# Designing a nanobody against translation initiation factor IF-3

The target is translation initiation factor IF-3 from Katanobacteria, possibly a single domain of it.

Target sequence: MYLKLNEKIGSKEVRLIDQNGENVGVKSRDEAIKMAKELGLDLLEVSGSAVPPVCKIIDYNKYLYEQKGKLKKSKSKKTELKEFTMSPNISEGDLNVRIKRAKEFLEDGNMVKFTVKFKGREATYPERGEIKIKIIESELNGMGKVERPLQMVGQLMTVTFMPVSK

Starting nanobody, numbered sequentially along the chain: QVQLQESGGGLVQAGGSLRLSCAASGSTSGIFYMGWYRQAPGKEREQVAGILRDGLAWYADSVKGRFTISRDNDTVYLQMNSLKPEDTAVYYCAAKERRGLLTESSFRYWGQGTQVTVSS

A model of the two together, with the target as the first chain:
Amino acid sequence: MYLKLNEKIGSKEVRLIDQNGENVGVKSRDEAIKMAKELGLDLLEVSGSAVPPVCKIIDYNKYLYEQKGKLKKSKSKKTELKEFTMSPNISEGDLNVRIKRAKEFLEDGNMVKFTVKFKGREATYPERGEIKIKIIESELNGMGKVERPLQMVGQLMTVTFMPVSK
Amino acid sequence: QVQLQESGGGLVQAGGSLRLSCAASGSTSGIFYMGWYRQAPGKEREQVAGILRDGLAWYADSVKGRFTISRDNDTVYLQMNSLKPEDTAVYYCAAKERRGLLTESSFRYWGQGTQVTVSS
């Protein structure tokens, strides 16, 4: 995709994302460019298919460096989904080990999925698994937020967390 | 068929303690999960703590470390320590006979509630 920067943005109006990542609404292109220049930054069109196009105030050289690095070194900076499977009867110690590892993955920018796998008639008694998930949610508070809430399908009870930004 | 009776509420100063009890009577053999909800004036009812028959317990973040739920057969206790004015609410005992997710609507049996008031 071609990068459209500052005056090369074709639309007279843009949906502006400021340097802090906040959506500040629709602004004229020229006003958005002025805001970026006052900060010593650039205005970049990140979604040309939107109406009005979405633009961000960013450091363009830093953006290019990071994009090139992602293409060449994506394996080390790529957001991944890390999965944990457990029994509803998992011990407190084993649960805490998984929680500690989940915290580490979340700090690294990864998503984390917990799956409680029920055997046989256990699926008719989901409360134990649900309590384990509530404990996990409590322990991850402030580090991960629920991306996909608790669901039970067949014999699998799942919840997915994404890392909390900054 | 199952009746829940709370006791132990009252007025206490901040930093104090109360012990709530909930006695279940009637056809209690099918009760697998008992817990406490609370409702402060103008707020939605919230889960405070719950306990399975085998003692596995859970606590809301707002009370974790201060409250302890325990169970002796068909009686459930909530030991409330280091009470804060924010803990002021009507506390309800609830019980779940049938299995399913732990939503408020899944609790078939409810007590009448006991008032806890924490003064500054």

All structures and effects on binding here are computed, presumably reasonable guesses rather than measurements.

## 1. R99H

Of the starting design and the R99H variant, the better predicted binder is the variant, by far. In the binder's CDR3, arginine rests against target T124, whereas histidine lies against Y125 and E127 and hydrogen-bonds to E127. A compact ring probably fits here better than a long, flexible chain. Binder D61 also gains contact with target N141, while binder K96 loses its salt bridge to E127. R99H is carried forward.

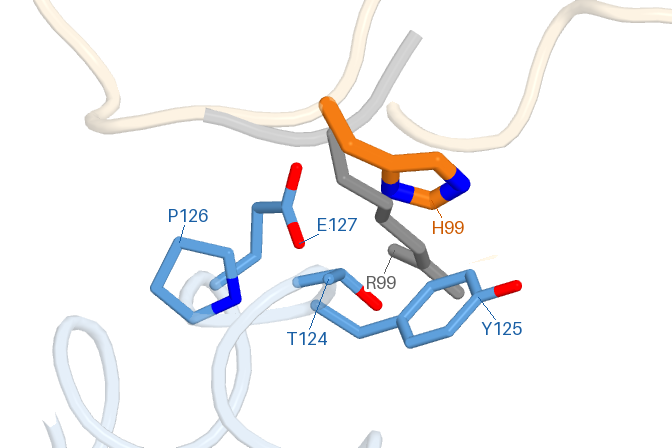
R99H beside target T124, Y125 and E127, with the old side chain gray, the new one orange and target residues blue. Only one of the repeated predictions is pictured each time, with dashes for its possible hydrogen bonds; the discussion ignores those that don't recur across predictions.

## 2. L101Y

Taken on its own, L101Y appears to disfavor binding strongly in the prediction. This CDR3 leucine touches target E130 and L150. Tyrosine keeps E130, trades L150 for P126 and M152, and hydrogen-bonds to the M152 backbone. However, binder H99 loses its hold on Y125 and E127, which may outweigh these and other new contacts. L101 stays.

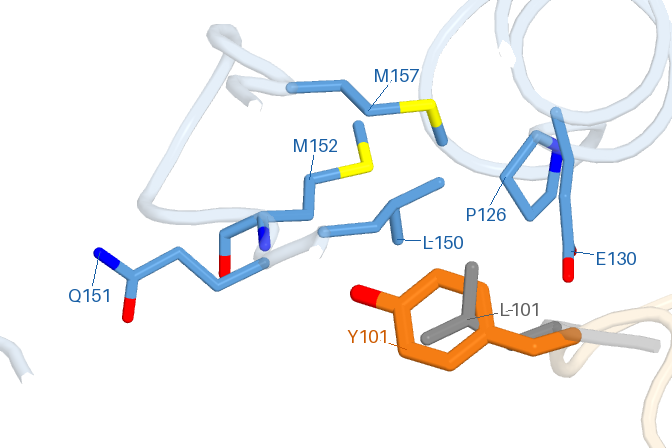
L101Y with target P126, E130, L150 and M152.

## 3. L56I

The binder with L56I is predicted to fall far short of the best design so far. Leucine in CDR2 spans R128, I131 and K132 on a target helix. Isoleucine, which branches closer to the backbone, reaches only I131, and binder L52 also loses R128. Shape seems to matter even between equally hydrophobic side chains.

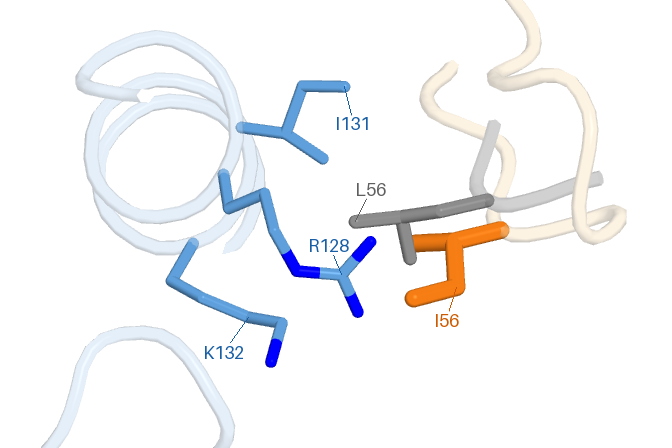
L56I with target R128, I131 and K132.

## 4. L56Y

The binder bearing L56Y performs far worse in the prediction than the best design so far. It cannot be placed reliably on the target, so tyrosine's contacts are unknown. The larger, polar-tipped ring may suit the surface formed by target R128, I131 and K132 less well than leucine, which is retained.

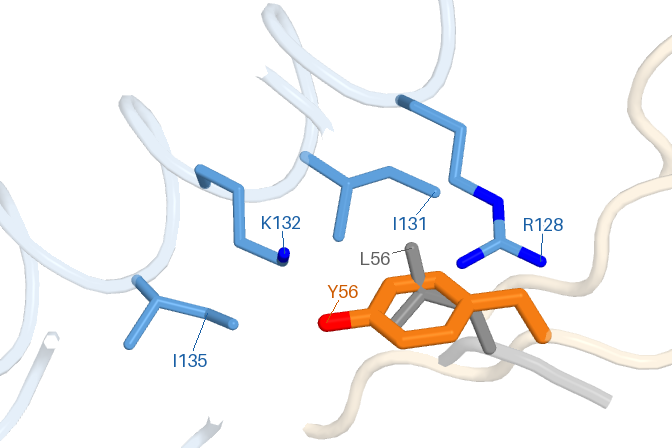
L56Y with target R128, I131, K132 and I135.

## 5. W58Y, K96Y, H99R and L101G

W58Y, K96Y, H99R and L101G together give a much worse predicted binder, with an uncertain binding mode. Beforehand, binder W58 covers target I131 and K134, and K96 only grazes E127. H99R undoes the earlier gain, and glycine removes the side chain that meets target E130 and L150. These CDR3 changes are plausible causes, but neither is isolated.

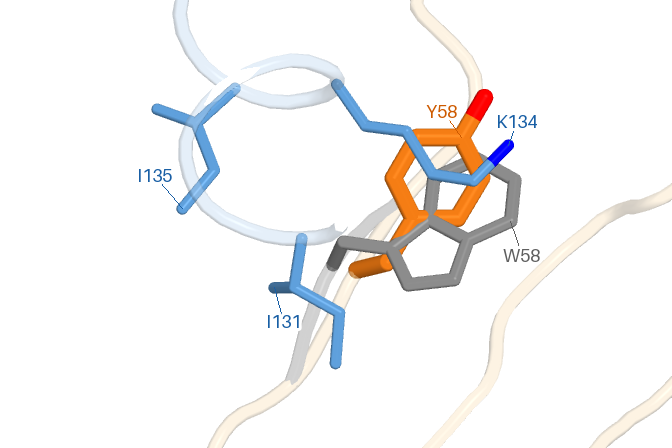
W58Y near target I131, K134 and I135, with the variant laid onto the earlier design's pose.

## 6. F32W, L52T, A57T and W58Y

Between the best design so far and the variant with F32W, L52T, A57T and W58Y, the prediction heavily favors the former. The variant has no dependable placement. In the unedited binder, F32 in CDR1 meets target E127, while L52, A57 and W58 in CDR2 gather around I131. Smaller, polar threonine at 52 might weaken that hydrophobic cover, though any of the replacements could contribute.

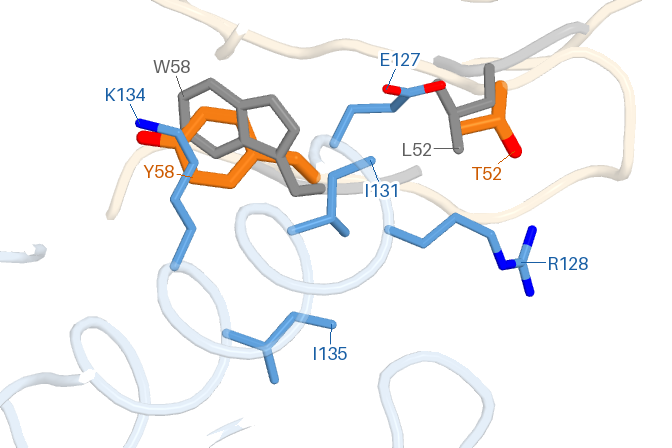
W58Y and L52T with target R128, I131 and K134.

## 7. Y33N, D54L, A57L and G100P

Taken together, Y33N, D54L, A57L and G100P appear strongly unfavorable for predicted binding, and leave the complex uncertain. Asparagine removes the binder's Y33 ring from target I131, and leucine at 54 cannot form aspartate's salt bridge with target R128. Proline lacks an amide hydrogen and restricts the backbone, possibly disturbing the hydrogen bond from binder G100 to target E127. These effects cannot be separated.

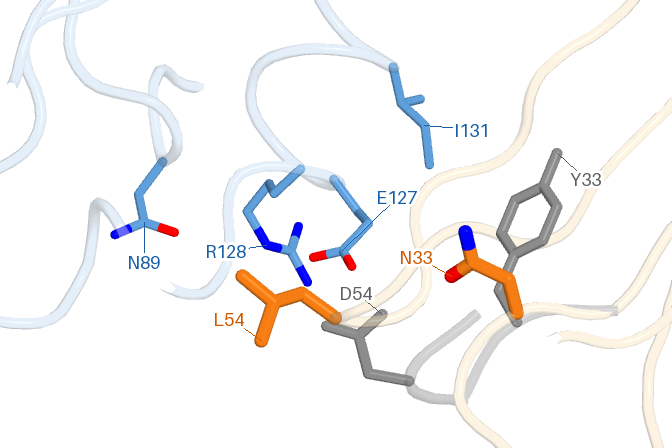
D54L and Y33N near target R128 and I131, with the variant superimposed on the earlier pose.

## 8. F32P, Y33L, W58Y and L102I

The binder with F32P, Y33L, W58Y and L102I is predicted to outbind the best design so far. In CDR1, the smaller P32 and L33 now only brush target E127 and I131, respectively. Binder Y58 covers I131 and K134 as tryptophan does. In CDR3, I102 preserves leucine's contacts with target E127, E130, I131 and K134, including the backbone hydrogen bond to E130.

The contacts do not explain the gain, and no single replacement can take the credit. All four are carried forward. W58Y also occurs in variants 5 and 6, a reminder that a combination's outcome says little about each member.

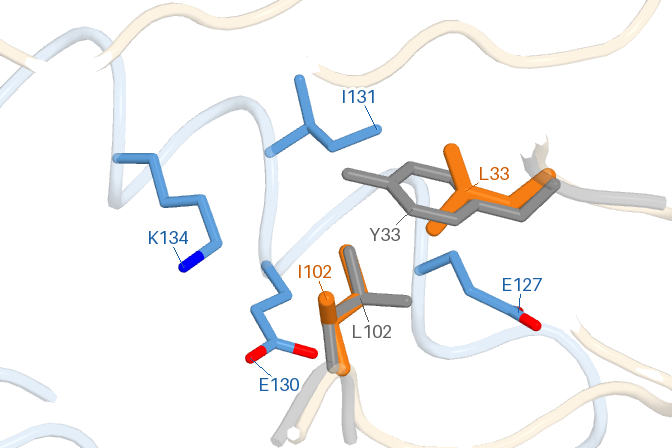
L102I and Y33L with target E127, E130, I131 and K134.

## 9. L52F, D54S, Y58E and G100I

The variant bearing L52F, D54S, Y58E and G100I performs far below the best design so far in the prediction. Its position on the target is unresolved. Serine gives up the charge that pairs with target R128, glutamate removes the ring over I131 and K134, and binder positions 52 and 100 both gain bulk. Lost interactions or crowding could be responsible.

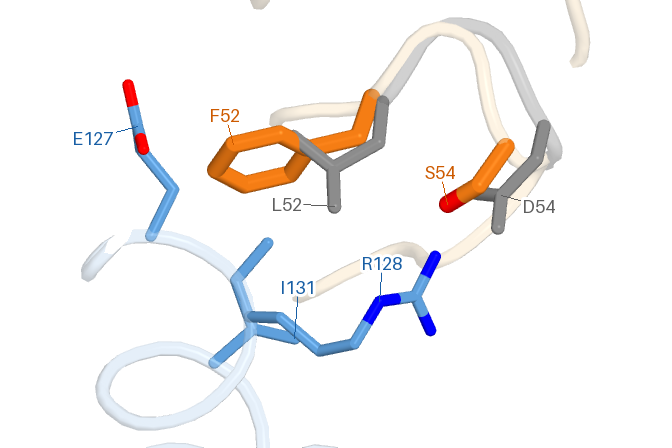
L52F and D54S near target E127, R128 and I131, with the variant overlaid on the earlier pose.

## 10. H99M

H99M gives a worse predicted binder. Methionine touches target T124 and Y125 but loses both the contact and the hydrogen bond with E127. Like arginine, this flexible chain settles toward T124, suggesting that a ring is better at engaging Y125 and E127 together. H99 stays.

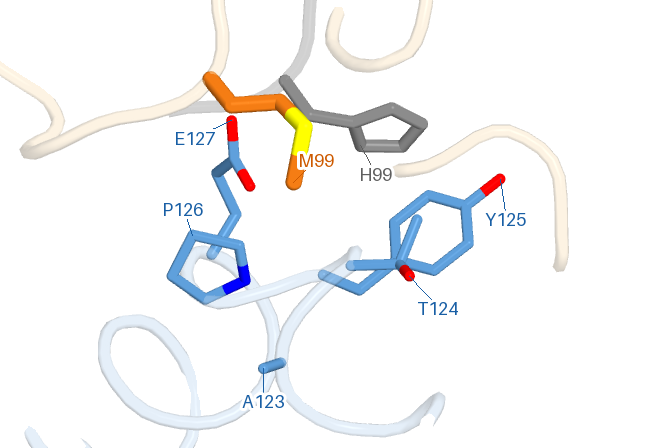
H99M with target T124, Y125 and E127.

## 11. I102F

Of the best design so far and the I102F variant, the former is expected to bind much better. Phenylalanine keeps the backbone hydrogen bond to target E130 and touches E130 and K134, but loses E127 and I131. The ring may be too bulky to settle against the helix, and a new hydrogen bond from binder Q47 to K134 apparently does not compensate.

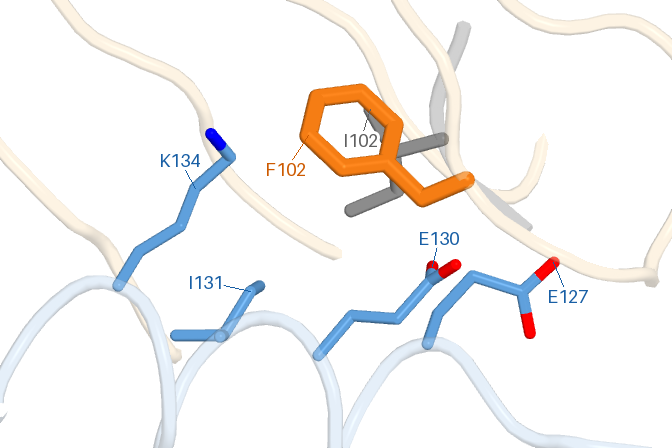
I102F with target E127, E130, I131 and K134.

## 12. I102T

On its own, I102T appears neutral for predicted binding. Threonine loses isoleucine's close packing along the target helix but keeps the backbone hydrogen bond to E130 and adds another through its hydroxyl. Binder L101 also gains target M152. The polar interaction may offset the lost hydrophobic contact. With no clear gain, I102 stays.

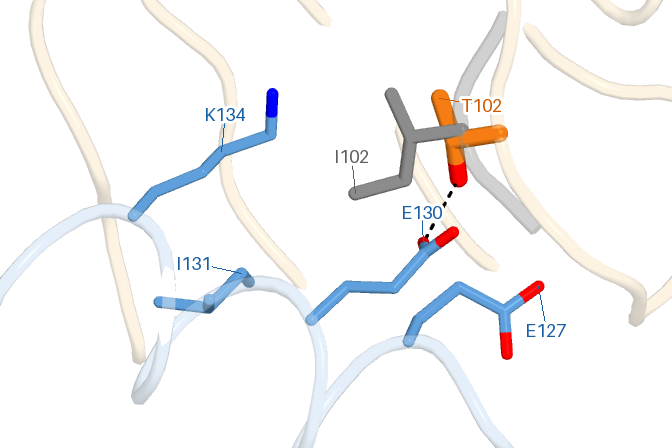
I102T with target E127, E130, I131 and K134.

## 13. L33T, D54W, L56Q and Y58F

The binder with L33T, D54W, L56Q and Y58F is predicted to trail the best design so far by a wide margin, and its orientation is uncertain. Tryptophan cannot make the salt bridge to target R128, and glutamine puts a polar group where leucine covers I131. These seem likelier causes than changing the marginal L33 or removing Y58's hydroxyl, but the variant cannot distinguish them.

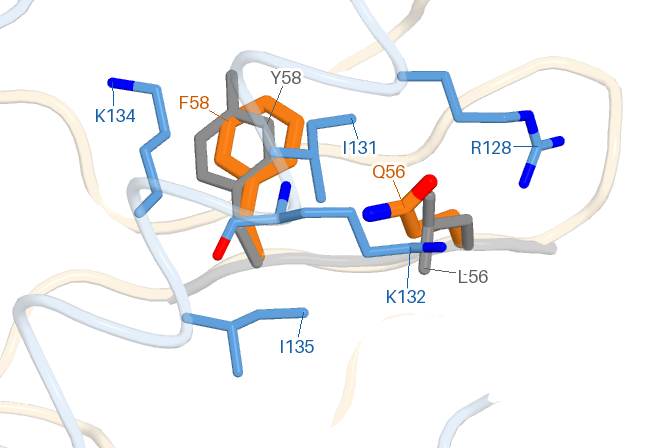
L56Q and Y58F near target R128, I131, K132 and K134, with the variant laid onto the earlier pose.

## 14. K96A, H99R, L101A and I102Y

The variant bearing K96A, H99R, L101A and I102Y performs far worse in the prediction than the best design so far. No trustworthy complex emerges. All the replacements fall in CDR3: position 99 loses its ring, 101 shrinks away from target P126 and E130, and 102 becomes aromatic. The results for arginine at 99 and phenylalanine at 102 suggest more than one possible cause.

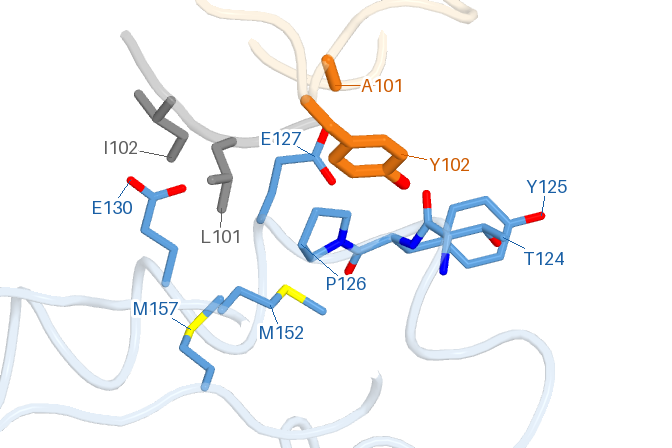
I102Y and L101A near target P126, E127 and E130, with the variant superimposed on the earlier pose.

## 15. H99Y

H99Y gives essentially no change in predicted binding. Tyrosine lies against target Y125 and E127 as histidine does, but without the hydrogen bond. Since both rings fare better than arginine or methionine, a flat side chain meeting these residues probably matters more than that bond. H99 is retained.

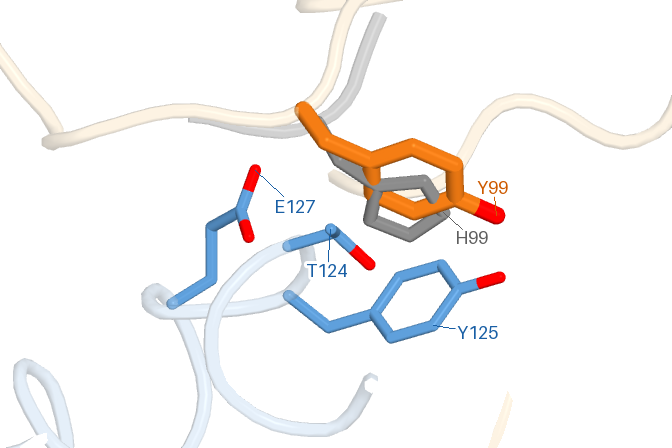
H99Y with target T124, Y125 and E127.

## 16. L56Y

Of the best design so far and its L56Y variant, the former is by far the better predicted binder. This repeats replacement 4 on a background that now includes the changes from variant 8. Here tyrosine can be placed, and it touches target R128, I131 and K132 just as leucine does. Binder L52 gains target E127 while I102 loses K134, hinting at a small shift, but the contacts do not explain so large a drop.

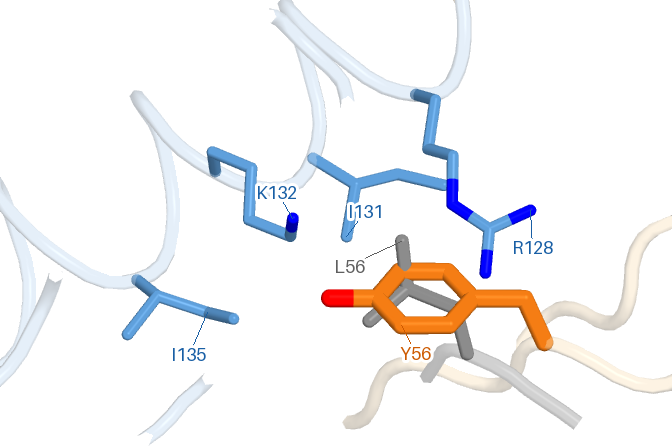
L56Y with target R128, I131, K132 and I135.

## 17. A57F, Y58E, H99N and I102Y

As a set, A57F, Y58E, H99N and I102Y appear to disfavor predicted binding strongly, leaving no reliable binding geometry. The binder loses its rings at 58 and 99, which cover target I131 and K134, and Y125 and E127, respectively. It also gains bulky rings at 57 and 102, both near I131. Their individual effects remain unknown.

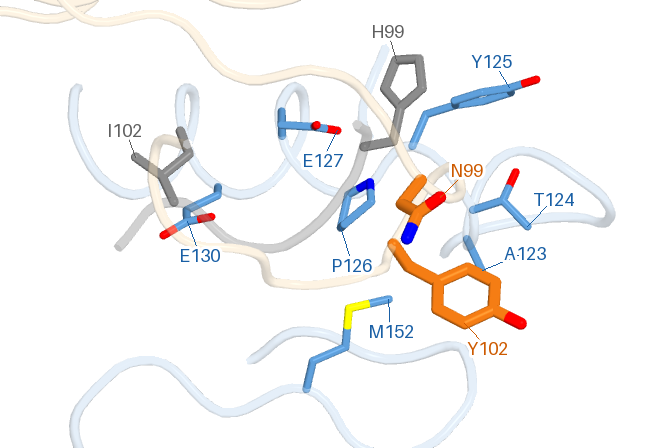
I102Y and H99N near target Y125, E127 and E130, with the variant overlaid on the earlier pose.

## The resulting design and what the target wants

The best design overall is variant 8, carrying F32P, Y33L, W58Y, R99H and L102I. It is predicted to bind far better than the starting nanobody, with a confidently modelled interface.

Final sequence: QVQLQESGGGLVQAGGSLRLSCAASGSTSGIPLMGWYRQAPGKEREQVAGILRDGLAYYADSVKGRFTISRDNDTVYLQMNSLKPEDTAVYYCAAKERHGLITESSFRYWGQGTQVTVSS

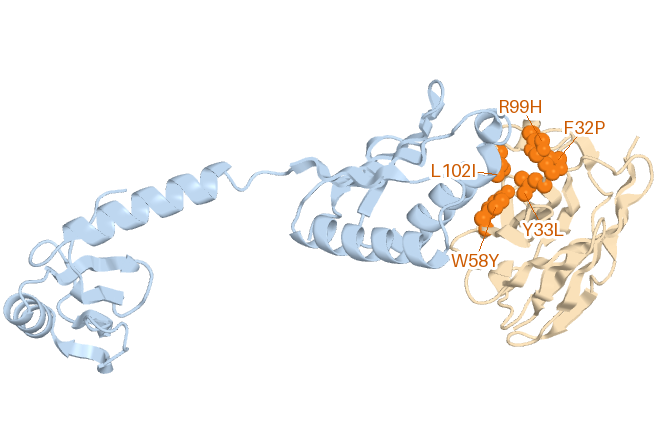
The whole final complex, with the target pale blue, the binder pale orange and side chains that differ from the start as orange spheres.

The predictions favor a binder that covers the target helix around I131 with closely fitting side chains. In CDR2, that means leucine at 56, supported by L52 and an aromatic ring at 58. Polar contacts flank this patch: binder D54 pairs with target R128, framework K64 with E139, and framework D61 hydrogen-bonds to S138 and N141. These supporting residues are never changed alone, so their importance is less certain.

In CDR3, the predictions favor histidine or tyrosine at 99 against target Y125 and E127, and leucine at 101 beside P126 and E130. Position 102 suits isoleucine or a hydrogen-bonding threonine. The backbones of binder G100 and I102 bond to target E127 and E130, while CDR1 needs little direct contact.

The predictions argue against arginine or methionine at 99, isoleucine or tyrosine at 56, tyrosine at 101 and phenylalanine at 102. At these last three positions, adding an aromatic ring consistently lowers predicted binding, even when it preserves the old contacts or makes new ones.